Varying an antibody against an ATP synthase subunit

The target is a Clostridia protein containing the N-terminal domain of the ATP synthase F1 delta/epsilon subunit: MANMQLTIVTPSGLEYDGEAEFVRVRATTGDVAILPKHIDYAAALGRGRAKIVADGKPREADIDGGMLIVSQDKVEILTSNFLWTE

The starting binder is an antibody Fv: VH: QVQLVQSGAEVKKPGSSVKVSCKASGGSFSNHAFSWVRQAPGQGLEWMGGIFPSYGTTNYAQKFQGRVTITADESTSTAYMELSSLRSEDTAVYYCARERTVPAVADPYISIGIDIWGQGTTVTVSS VL: QSALTQPASVSASPGQSITISCTGTSSDVGFDLSVSWYQQHPGKAPKLLIFDFIDRPSGVSHRFSGSKSGNTASLTISGLQAEDEADYYCSSYGLDKRWVFGTGTKVTVL

Backbone model:
Amino acid sequence: MANMQLTIVTPSGLEYDGEAEFVRVRATTGDVAILPKHIDYAAALGRGRAKIVADGKPREADIDGGMLIVSQDKVEILTSNFLWTE
Amino acid sequence: QVQLVQSGAEVKKPGSSVKVSCKASGGSFSNHAFSWVRQAPGQGLEWMGGIFPSYGTTNYAQKFQGRVTITADESTSTAYMELSSLRSEDTAVYYCARERTVPAVADPYISIGIDIWGQGTTVTVSS
Amino acid sequence: QSALTQPASVSASPGQSITISCTGTSSDVGFDLSVSWYQQHPGKAPKLLIFDFIDRPSGVSHRFSGSKSGNTASLTISGLQAEDEADYYCSSYGLDKRWVFGTGTKVTVL
């Protein structure tokens, strides 16, 4: 079963470090989903709700600004404005 | 308001085919995926397959592979489902429905729900 | 496995809460990209209640809530009302871009 490795980093440290089956974020151009497709991708993050699914369980967070970097199913979110909401 | 209007009820003999139409009005047909779902009398919902017209991609449930053909005509905003080699157990109400989608990187979309449903088309197969 | 497992029926009195389970097997496509829930009254087309695991479409009461843990998704209906008497279906969507529906649950309001 293919998974992504997700890290979410803020100035205060790691907010998440683990597997993810699905990541959806608000890029500056609109919502975009990230899947384990062995791809390289980067986007500037806008203001919006992110959704992360790990072990079949969805979680949501508010993100305002930052960067999304995807390298071969390693997903990194760098942001100074991160708050888990559900 | 987006509406999906399907063709009328059909009575068919075993071994024949049926083609049901589904016209979208009051909204966009492009950039949306469409599903076909059937429901036999007193039974649950059964997904048959779907199409994303602008990408030209189709997906079929394994049970119907080889018997179902789903097509779309963007010029008339109409999706079609054709089911061949009909049997009595194909007697059902056939729904078309528009999916709610989100763009995906390196994959044009994922679906997150089946949002807007047509009124259904009753197909009766009797010998 | 071609259908997700749901209880055949659930009943409760007005004002109570119920939870409907939806269990799939992970042996096929592995995991769900999304899960949705549908309400169907007799003679009517299904209506989307929950999409993308937990989200509600505009106009759907927040008495309906979705959740998922592992291989099980759940729909909770709080403050049960007479109009909630209907059939309820879950559906899951995978990497192969295919939907699979659950077996359906008849909810009876006593």
């Amino acid at each position: 079963m293919a998974n992504m490795q997700l890290t979410i980093v803020t100035p205060s440290g790691l907010e998440y470090d683990g597997e993810a089956e699905f990541v959806r974020v608000r890029a500056t151009t609109g919502d975009v989903a990230i899947l384990p497709k062995h791809i390289d991708y980067a986007a500037a993050l806008g203001r919006g709700r992110a959704k992360i699914v790990a072990d079949g369980k969805p979680r949501e967070a508010d993100i305002d600004g930052g960067m999304l970097i995807v390298s071969q199913d390693k997903v990194e979110i760098l942001t100074s404005n991160f708050l888990w909401t559900e | 308001q987006v509406q999906l209007v399907q063709s009328g009820a059909e009575v068919k003999k075993p071994g024949s085919s049926v083609k049901v139409s589904c016209k979208a009005s009051g909204g966009s047909f492009s950039n949306h995926a469409f599903s076909w779902v059937r429901q036999a009398p007193g039974q649950g919902l059964e997904w048959m397959g779907g199409i994303f017209p602008s990408y030209g991609t189709t997906n079929y449930a394994q049970k119907f592979q080889g018997r179902v053909t789903i097509t779309a005509d963007e010029s008339t905003s109409t999706a079609y489902m054709e089911l061949s080699s009909l049997r009595s157990e194909d007697t059902a109400v056939y729904y078309c429905a528009r999916e709610r989608t989100v763009p995906a990187v390196a994959d044009p979309y994922i679906s997150i729900g089946i949002d807007i449903w047509g009124q259904g088309t009753t197909v009766t197969v009797s010998s | 496995q071609s259908a997700l497992t749901q209880p055949a029926s659930v009943s409760a009195s007005p004002g109570q809460s119920i939870t409907i389970s939806c269990t799939g097997t992970s042996s096929d496509v592995g995991f769900d990209l999304s899960v949705s829930w549908y309400q169907q009254h007799p003679g009517k087309a299904p209506k989307l209640l929950i999409f993308d695991f937990i989200d509600r479409p505009s106009g759907v009461s927040h008495r309906f809530s979705g959740s998922k843990s592992g291989n099980t998704a759940s729909l909770t209906i709080s403050g049960l009302q007479a109009e909630d008497e209907a059939d309820y279906y879950c559906s899951s969507y995978g990497l192969d871009k295919r939907w699979v529906f659950g077996t359906g649950t008849k909810v009876t309001v006593l």

Binder residues are marked HC for the heavy chain or LC for the light chain, and unmarked residues are the target's. Numbering is sequential along each chain. Every structure and outcome here is a model's prediction, not a laboratory measurement.

The site lies mostly on the target's strands. The binder's CDR-H3 loop makes backbone hydrogen bonds with Ala33 and meets the nearby Ile34, Leu35, Lys37, Ile39 and Tyr41. The light chain faces Phe22 and a charged surface that includes Arg24 and Lys51. Each round mutates the incumbent, the best design so far.

What happens when we change LC Phe31 to Leu, in CDR-L1? Predicted affinity holds about level, and the start remains the incumbent. The ring rests against Met1 and Glu21, whereas leucine meets Gly56. Those original contacts appear to be dispensable.

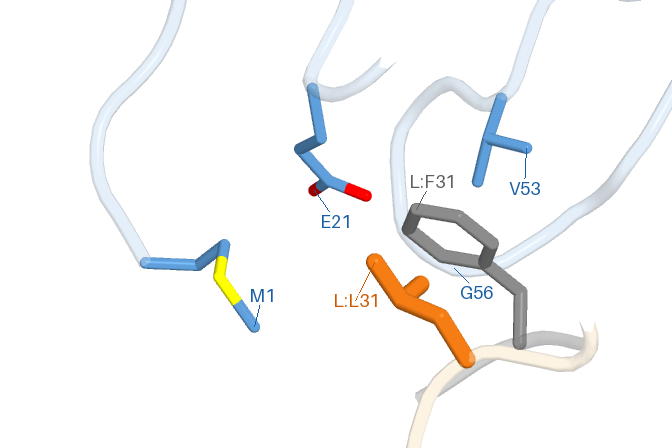
LC Phe31 (gray) to Leu (orange), with target Met1, Glu21, Val53 and Gly56 in blue and the old binder laid onto the new pose. These views use one predicted model apiece and draw its polar contacts as dashes; a bond that most other predictions lack is treated as absent in the text.

How does HC Pro103 to Ile fare, in CDR-H3? The calculation disfavors it. Proline's backbone hydrogen-bonds to that of Ala33, while the isoleucine variant cannot be placed reliably. Proline restricts backbone rotation, so it may hold the loop in shape for this pairing.

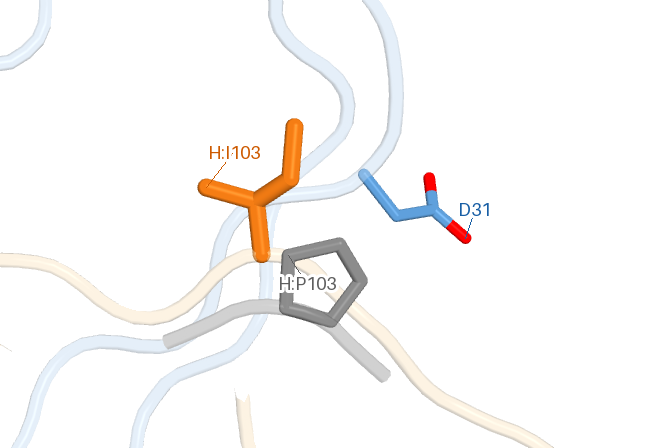
HC Pro103 to Ile, with target Asp31.

And HC Val105 to Ile, further along the loop? The modelled interface is about as good as before, so valine stays. Isoleucine keeps the backbone bond to Ala33 and the contacts with Ile34, Ile39 and Tyr41. It also reaches Val32, to no evident benefit.

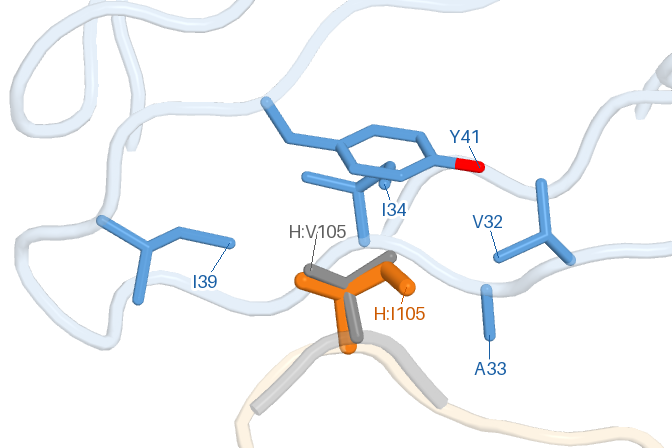
HC Val105 to Ile, with target Val32, Ala33, Ile34, Ile39 and Tyr41.

What does a larger ring do, in LC Phe31 to Trp? The calculation is largely indifferent, and the incumbent stands. Tryptophan loses Met1 and only grazes Glu21. With phenylalanine, leucine and tryptophan ranking alike, this position probably contributes little.

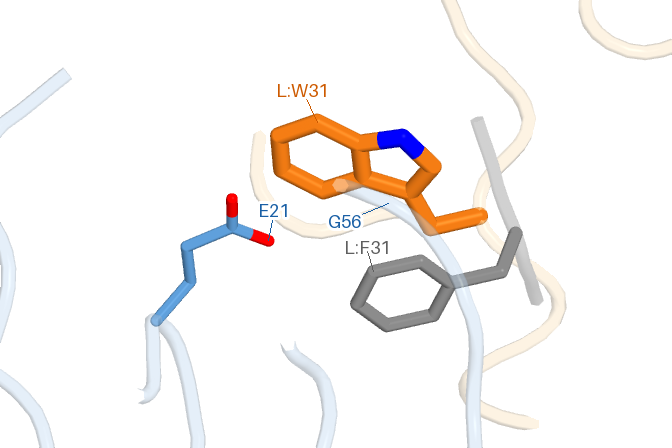
LC Phe31 to Trp, with target Glu21 and Gly56 and the old binder laid onto the new pose.

Suppose we combine HC Ala106 to Asp in CDR-H3 with LC Phe53 to Asp in CDR-L2? Predicted affinity rises, and both mutations enter the incumbent. HC Asp106 lies against Lys37 and Ile39, as alanine did, while LC Asp53 trades the ring's contact with Pro58 for a salt bridge to Lys51.

Nearby, LC Ile54 and LC Lys68 take up Pro58, and LC Asp55 pairs with Arg24. Meanwhile HC Val105 loses its packing against Ile39, HC Asp107 against Lys37, and LC Phe31 against Glu21. Acids plausibly suit these lysine-bearing surfaces, but we cannot credit either mutation alone.

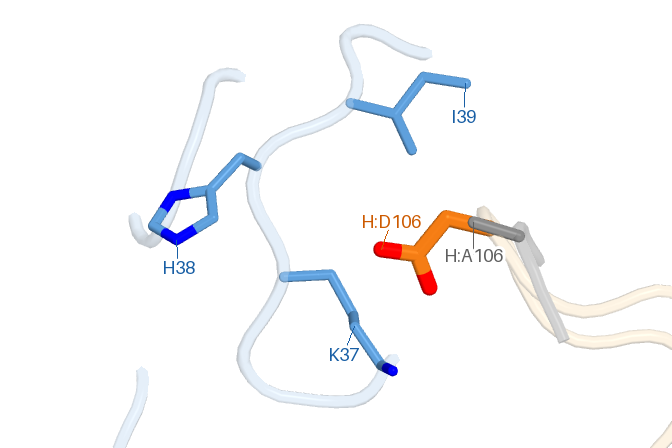
HC Ala106 to Asp, with target Lys37, His38 and Ile39.

What about HC Ala104 to Trp, in CDR-H3? It is strongly disfavored by the calculation. Alanine sits against Ala33, between the binder residues that bond to the target's backbone. With tryptophan, the model finds no convincing arrangement, perhaps because the bulky ring prevents so close an approach.

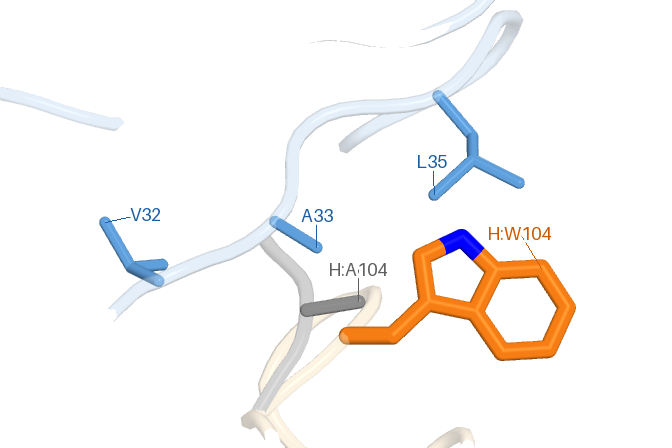
HC Ala104 to Trp, with target Val32, Ala33 and Leu35.

Where does HC Val105 to Leu leave us? The modelled interface deteriorates. Leucine retains the Ala33 bond and the contacts with Ile34 and Tyr41, and adds Val32 and Val70, but HC Ala104 loses touch with Ala33. Valine and isoleucine both branch next to the backbone and favor extended conformations, which may matter more here than reach.

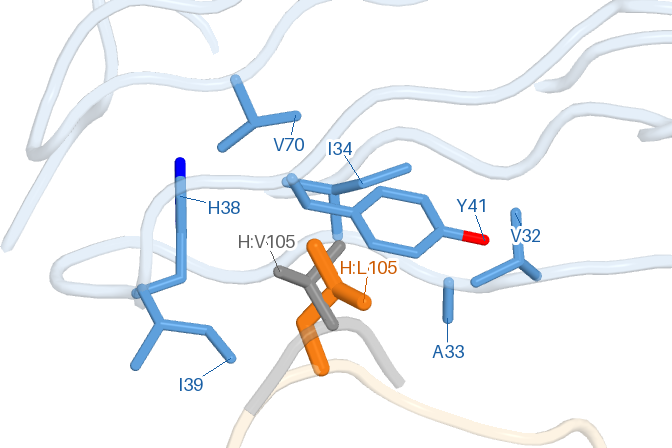
HC Val105 to Leu, with target residues including Val32, Ala33, Ile34, Tyr41 and Val70.

What follows from HC Thr58 to Ile, over in CDR-H2? Predicted affinity hardly moves, and threonine is kept. Neither side chain touches the target consistently. HC Val105 regains Ile39, without apparent effect on the outcome.

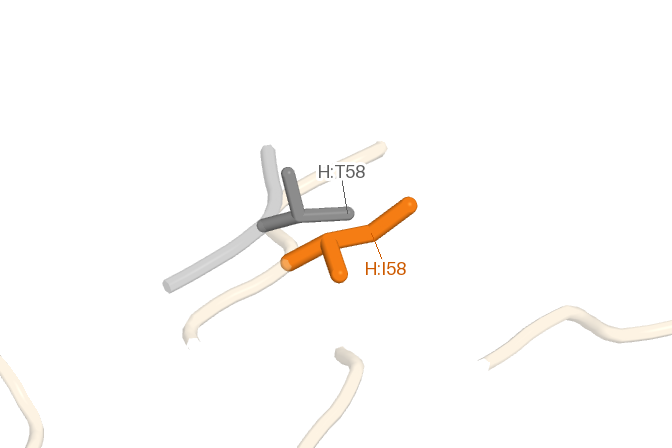
HC Thr58 to Ile, with no target residue close enough to be drawn.

What if we reverse a charge, with HC Asp106 to Arg? Predicted affinity falls. Aspartate lies against Lys37 and Ile39; arginine touches Lys37 and His38 and hydrogen-bonds to the Lys37 backbone, while HC Ala104 loses Ala33. A long, positive side chain beside a lysine may cost more than the new bond returns.

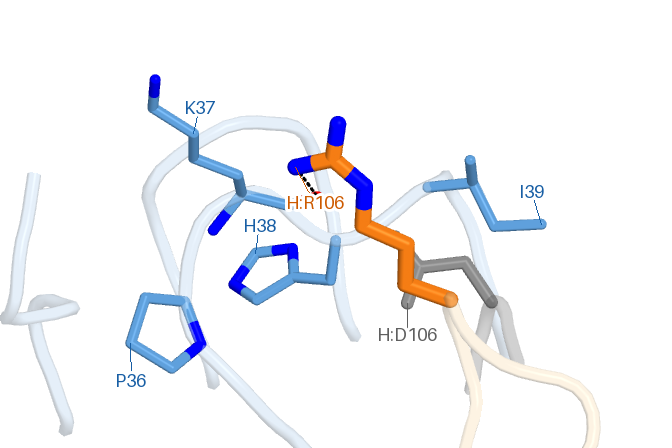
HC Asp106 to Arg, with target Pro36, Lys37, His38 and Ile39.

How does an aromatic ring do there, in HC Asp106 to Phe? The modelled interface deteriorates sharply. No trustworthy pose emerges to compare with aspartate's contacts at Lys37 and Ile39, so we can only suspect the added bulk, the lost charge, or both.

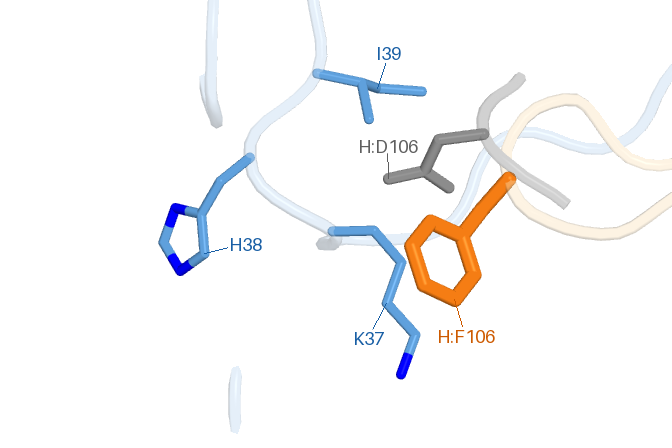
HC Asp106 to Phe, with target Lys37, His38 and Ile39.

And HC Asp106 to Tyr? The calculation disfavors this too, though less severely. Tyrosine keeps Lys37 and Ile39, and HC Val105 recovers Ile39, but HC Ala104 again parts from Ala33. Large side chains here may disturb the seating of the loop.

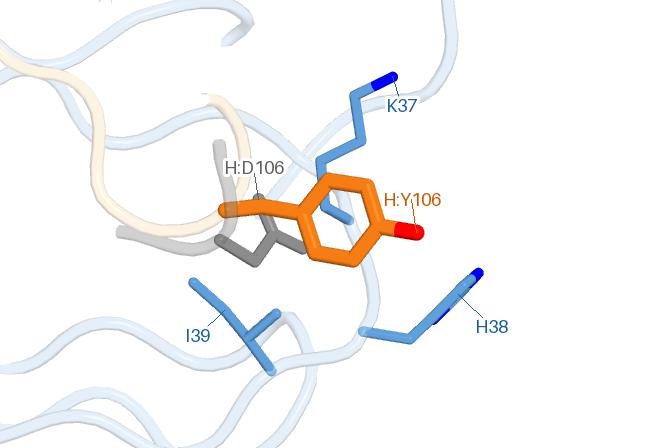
HC Asp106 to Tyr, with target Lys37, His38 and Ile39.

What would you expect from HC Ile110 to Tyr, later in CDR-H3? Predicted affinity falls steeply. Both residues touch Phe22 and Ala33, and LC Leu33 gains contact with Phe22. However, LC Ile54 leaves Pro58 and Glu60, and LC Asp55 loses its salt bridge to Arg24. The larger side chain may therefore unsettle the neighboring light chain's fit.

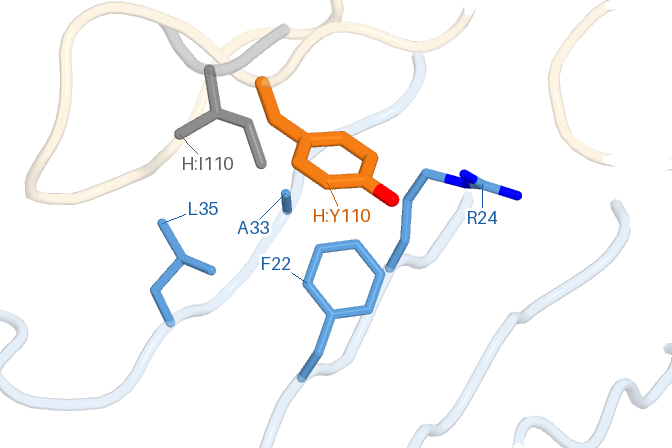
HC Ile110 to Tyr, with target Phe22, Arg24, Ala33 and Leu35.

How about LC Ile54 to Arg, in CDR-L2? The modelled interface improves, giving a new incumbent. Isoleucine touches Pro58 and Glu60, whereas arginine forms a salt bridge with Glu60 and lies against Arg49, despite their like charges.

The pose also shifts. HC Val105 regains Ile39, and HC Asp107 meets Leu35 and pairs with Lys37, while LC Asp52 loses its packing and backbone bond with Lys51 and LC Asp55 releases Arg24. The Glu60 bridge is a likely contributor, though hard to separate from this rearrangement.

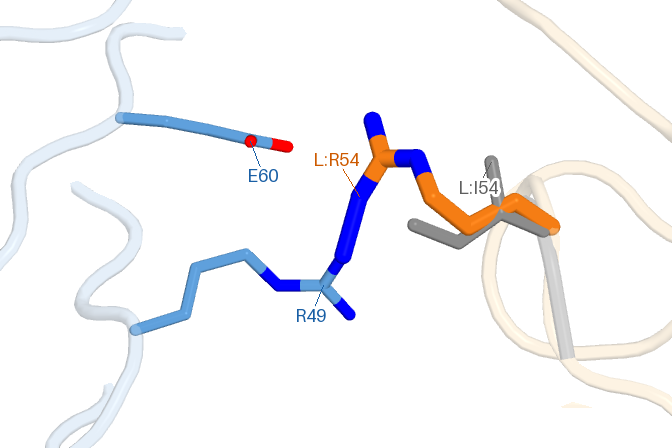
LC Ile54 to Arg, with target Arg49 and Glu60 and the old binder laid onto the new pose.

What does a small polar residue do, in HC Asp106 to Ser? It is disfavored by the calculation. Aspartate now touches only Ile39; serine touches Lys37 as well, but HC Ile110 loses Leu35. Bulk cannot explain this round. Since arginine, phenylalanine, tyrosine and serine all trail aspartate, its negative charge probably helps near Lys37, even without a modelled salt bridge.

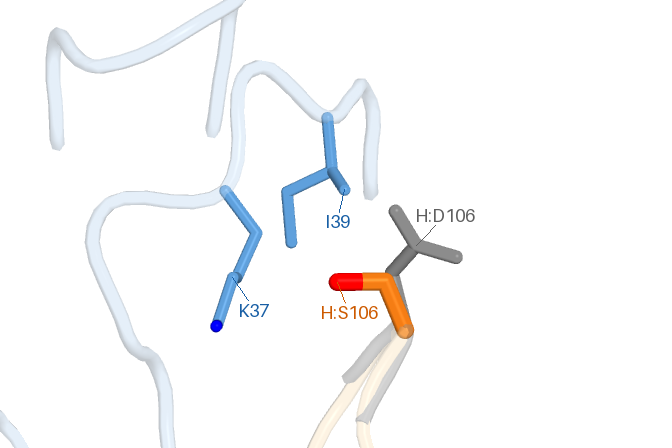
HC Asp106 to Ser, with target Lys37 and Ile39.

What comes of HC Pro108 to Asp, in the same loop? The calculation favors it, and it joins the incumbent. Proline has no lasting contact with the target, but aspartate settles against Leu35 and Lys37 and forms a salt bridge with the lysine, taking over from HC Asp107.

Elsewhere, HC Ala104 gains Leu35, HC Asp106 regains Lys37 and LC Asp55 pairs with Arg49, while HC Ile110 loses Ala33. This position may simply present an acid to Lys37 at a better angle than its neighbor can.

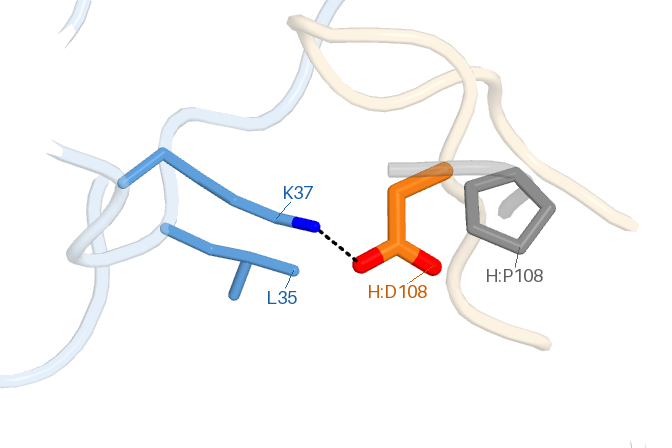
HC Pro108 to Asp, with target Leu35 and Lys37.

How does LC Leu33 to Trp turn out, in CDR-L1? Predicted affinity falls, so leucine stays. Both residues contact Phe22 and make a backbone hydrogen bond with Lys51. HC Ile110 even regains Ala33, and LC Asp52 gains a salt bridge to Lys51. The contacts do not explain this result.

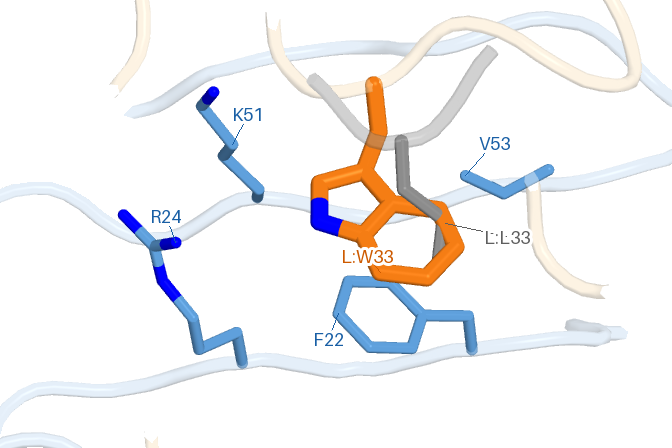
LC Leu33 to Trp, with target Phe22, Arg24, Lys51 and Val53.

The best design overall carries HC Ala106 to Asp, HC Pro108 to Asp, LC Phe53 to Asp and LC Ile54 to Arg. The calculation strongly favors it over the start and models its interface with confidence.

Its sequence is: VH: QVQLVQSGAEVKKPGSSVKVSCKASGGSFSNHAFSWVRQAPGQGLEWMGGIFPSYGTTNYAQKFQGRVTITADESTSTAYMELSSLRSEDTAVYYCARERTVPAVDDDYISIGIDIWGQGTTVTVSS VL: QSALTQPASVSASPGQSITISCTGTSSDVGFDLSVSWYQQHPGKAPKLLIFDDRDRPSGVSHRFSGSKSGNTASLTISGLQAEDEADYYCSSYGLDKRWVFGTGTKVTVL

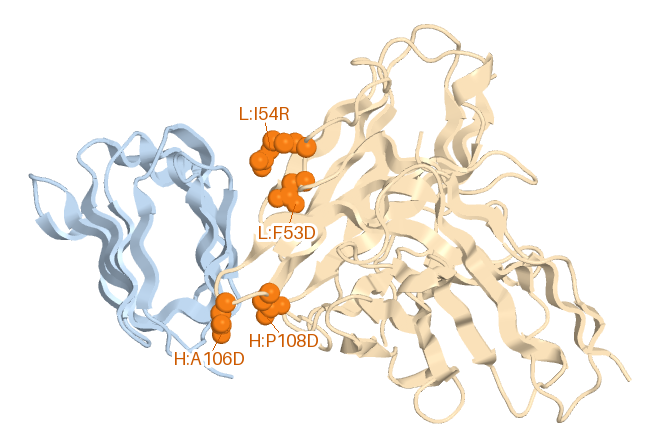
The whole final complex, with the target pale blue, the binder pale orange and the side chains that differ from the start as orange spheres.

So what does this target want from a binder? The predictions favor a CDR-H3 that pairs its backbone with Ala33, using proline at HC 103, a small alanine at HC 104, and valine or isoleucine at HC 105 against Ile34 and Tyr41. They favor aspartates at HC 106 and HC 108 beside Lys37, and the aliphatic HC Ile110 and LC Leu33 against Phe22. In CDR-L2, the preferred arrangement matches charges: LC Asp52, LC Asp53 and LC Asp55 face the basic patch of Arg24, Arg49 and Lys51, while LC Arg54 reaches Glu60.

The predictions argue against large aromatics at HC 104, HC 106, HC 110 and LC 33, isoleucine at HC 103, leucine at HC 105, and giving up the acid at HC 106. The mutations tried at LC 31 and HC 58 make little difference. On this surface, loop shape and well-placed charge appear to count for more than extra contact.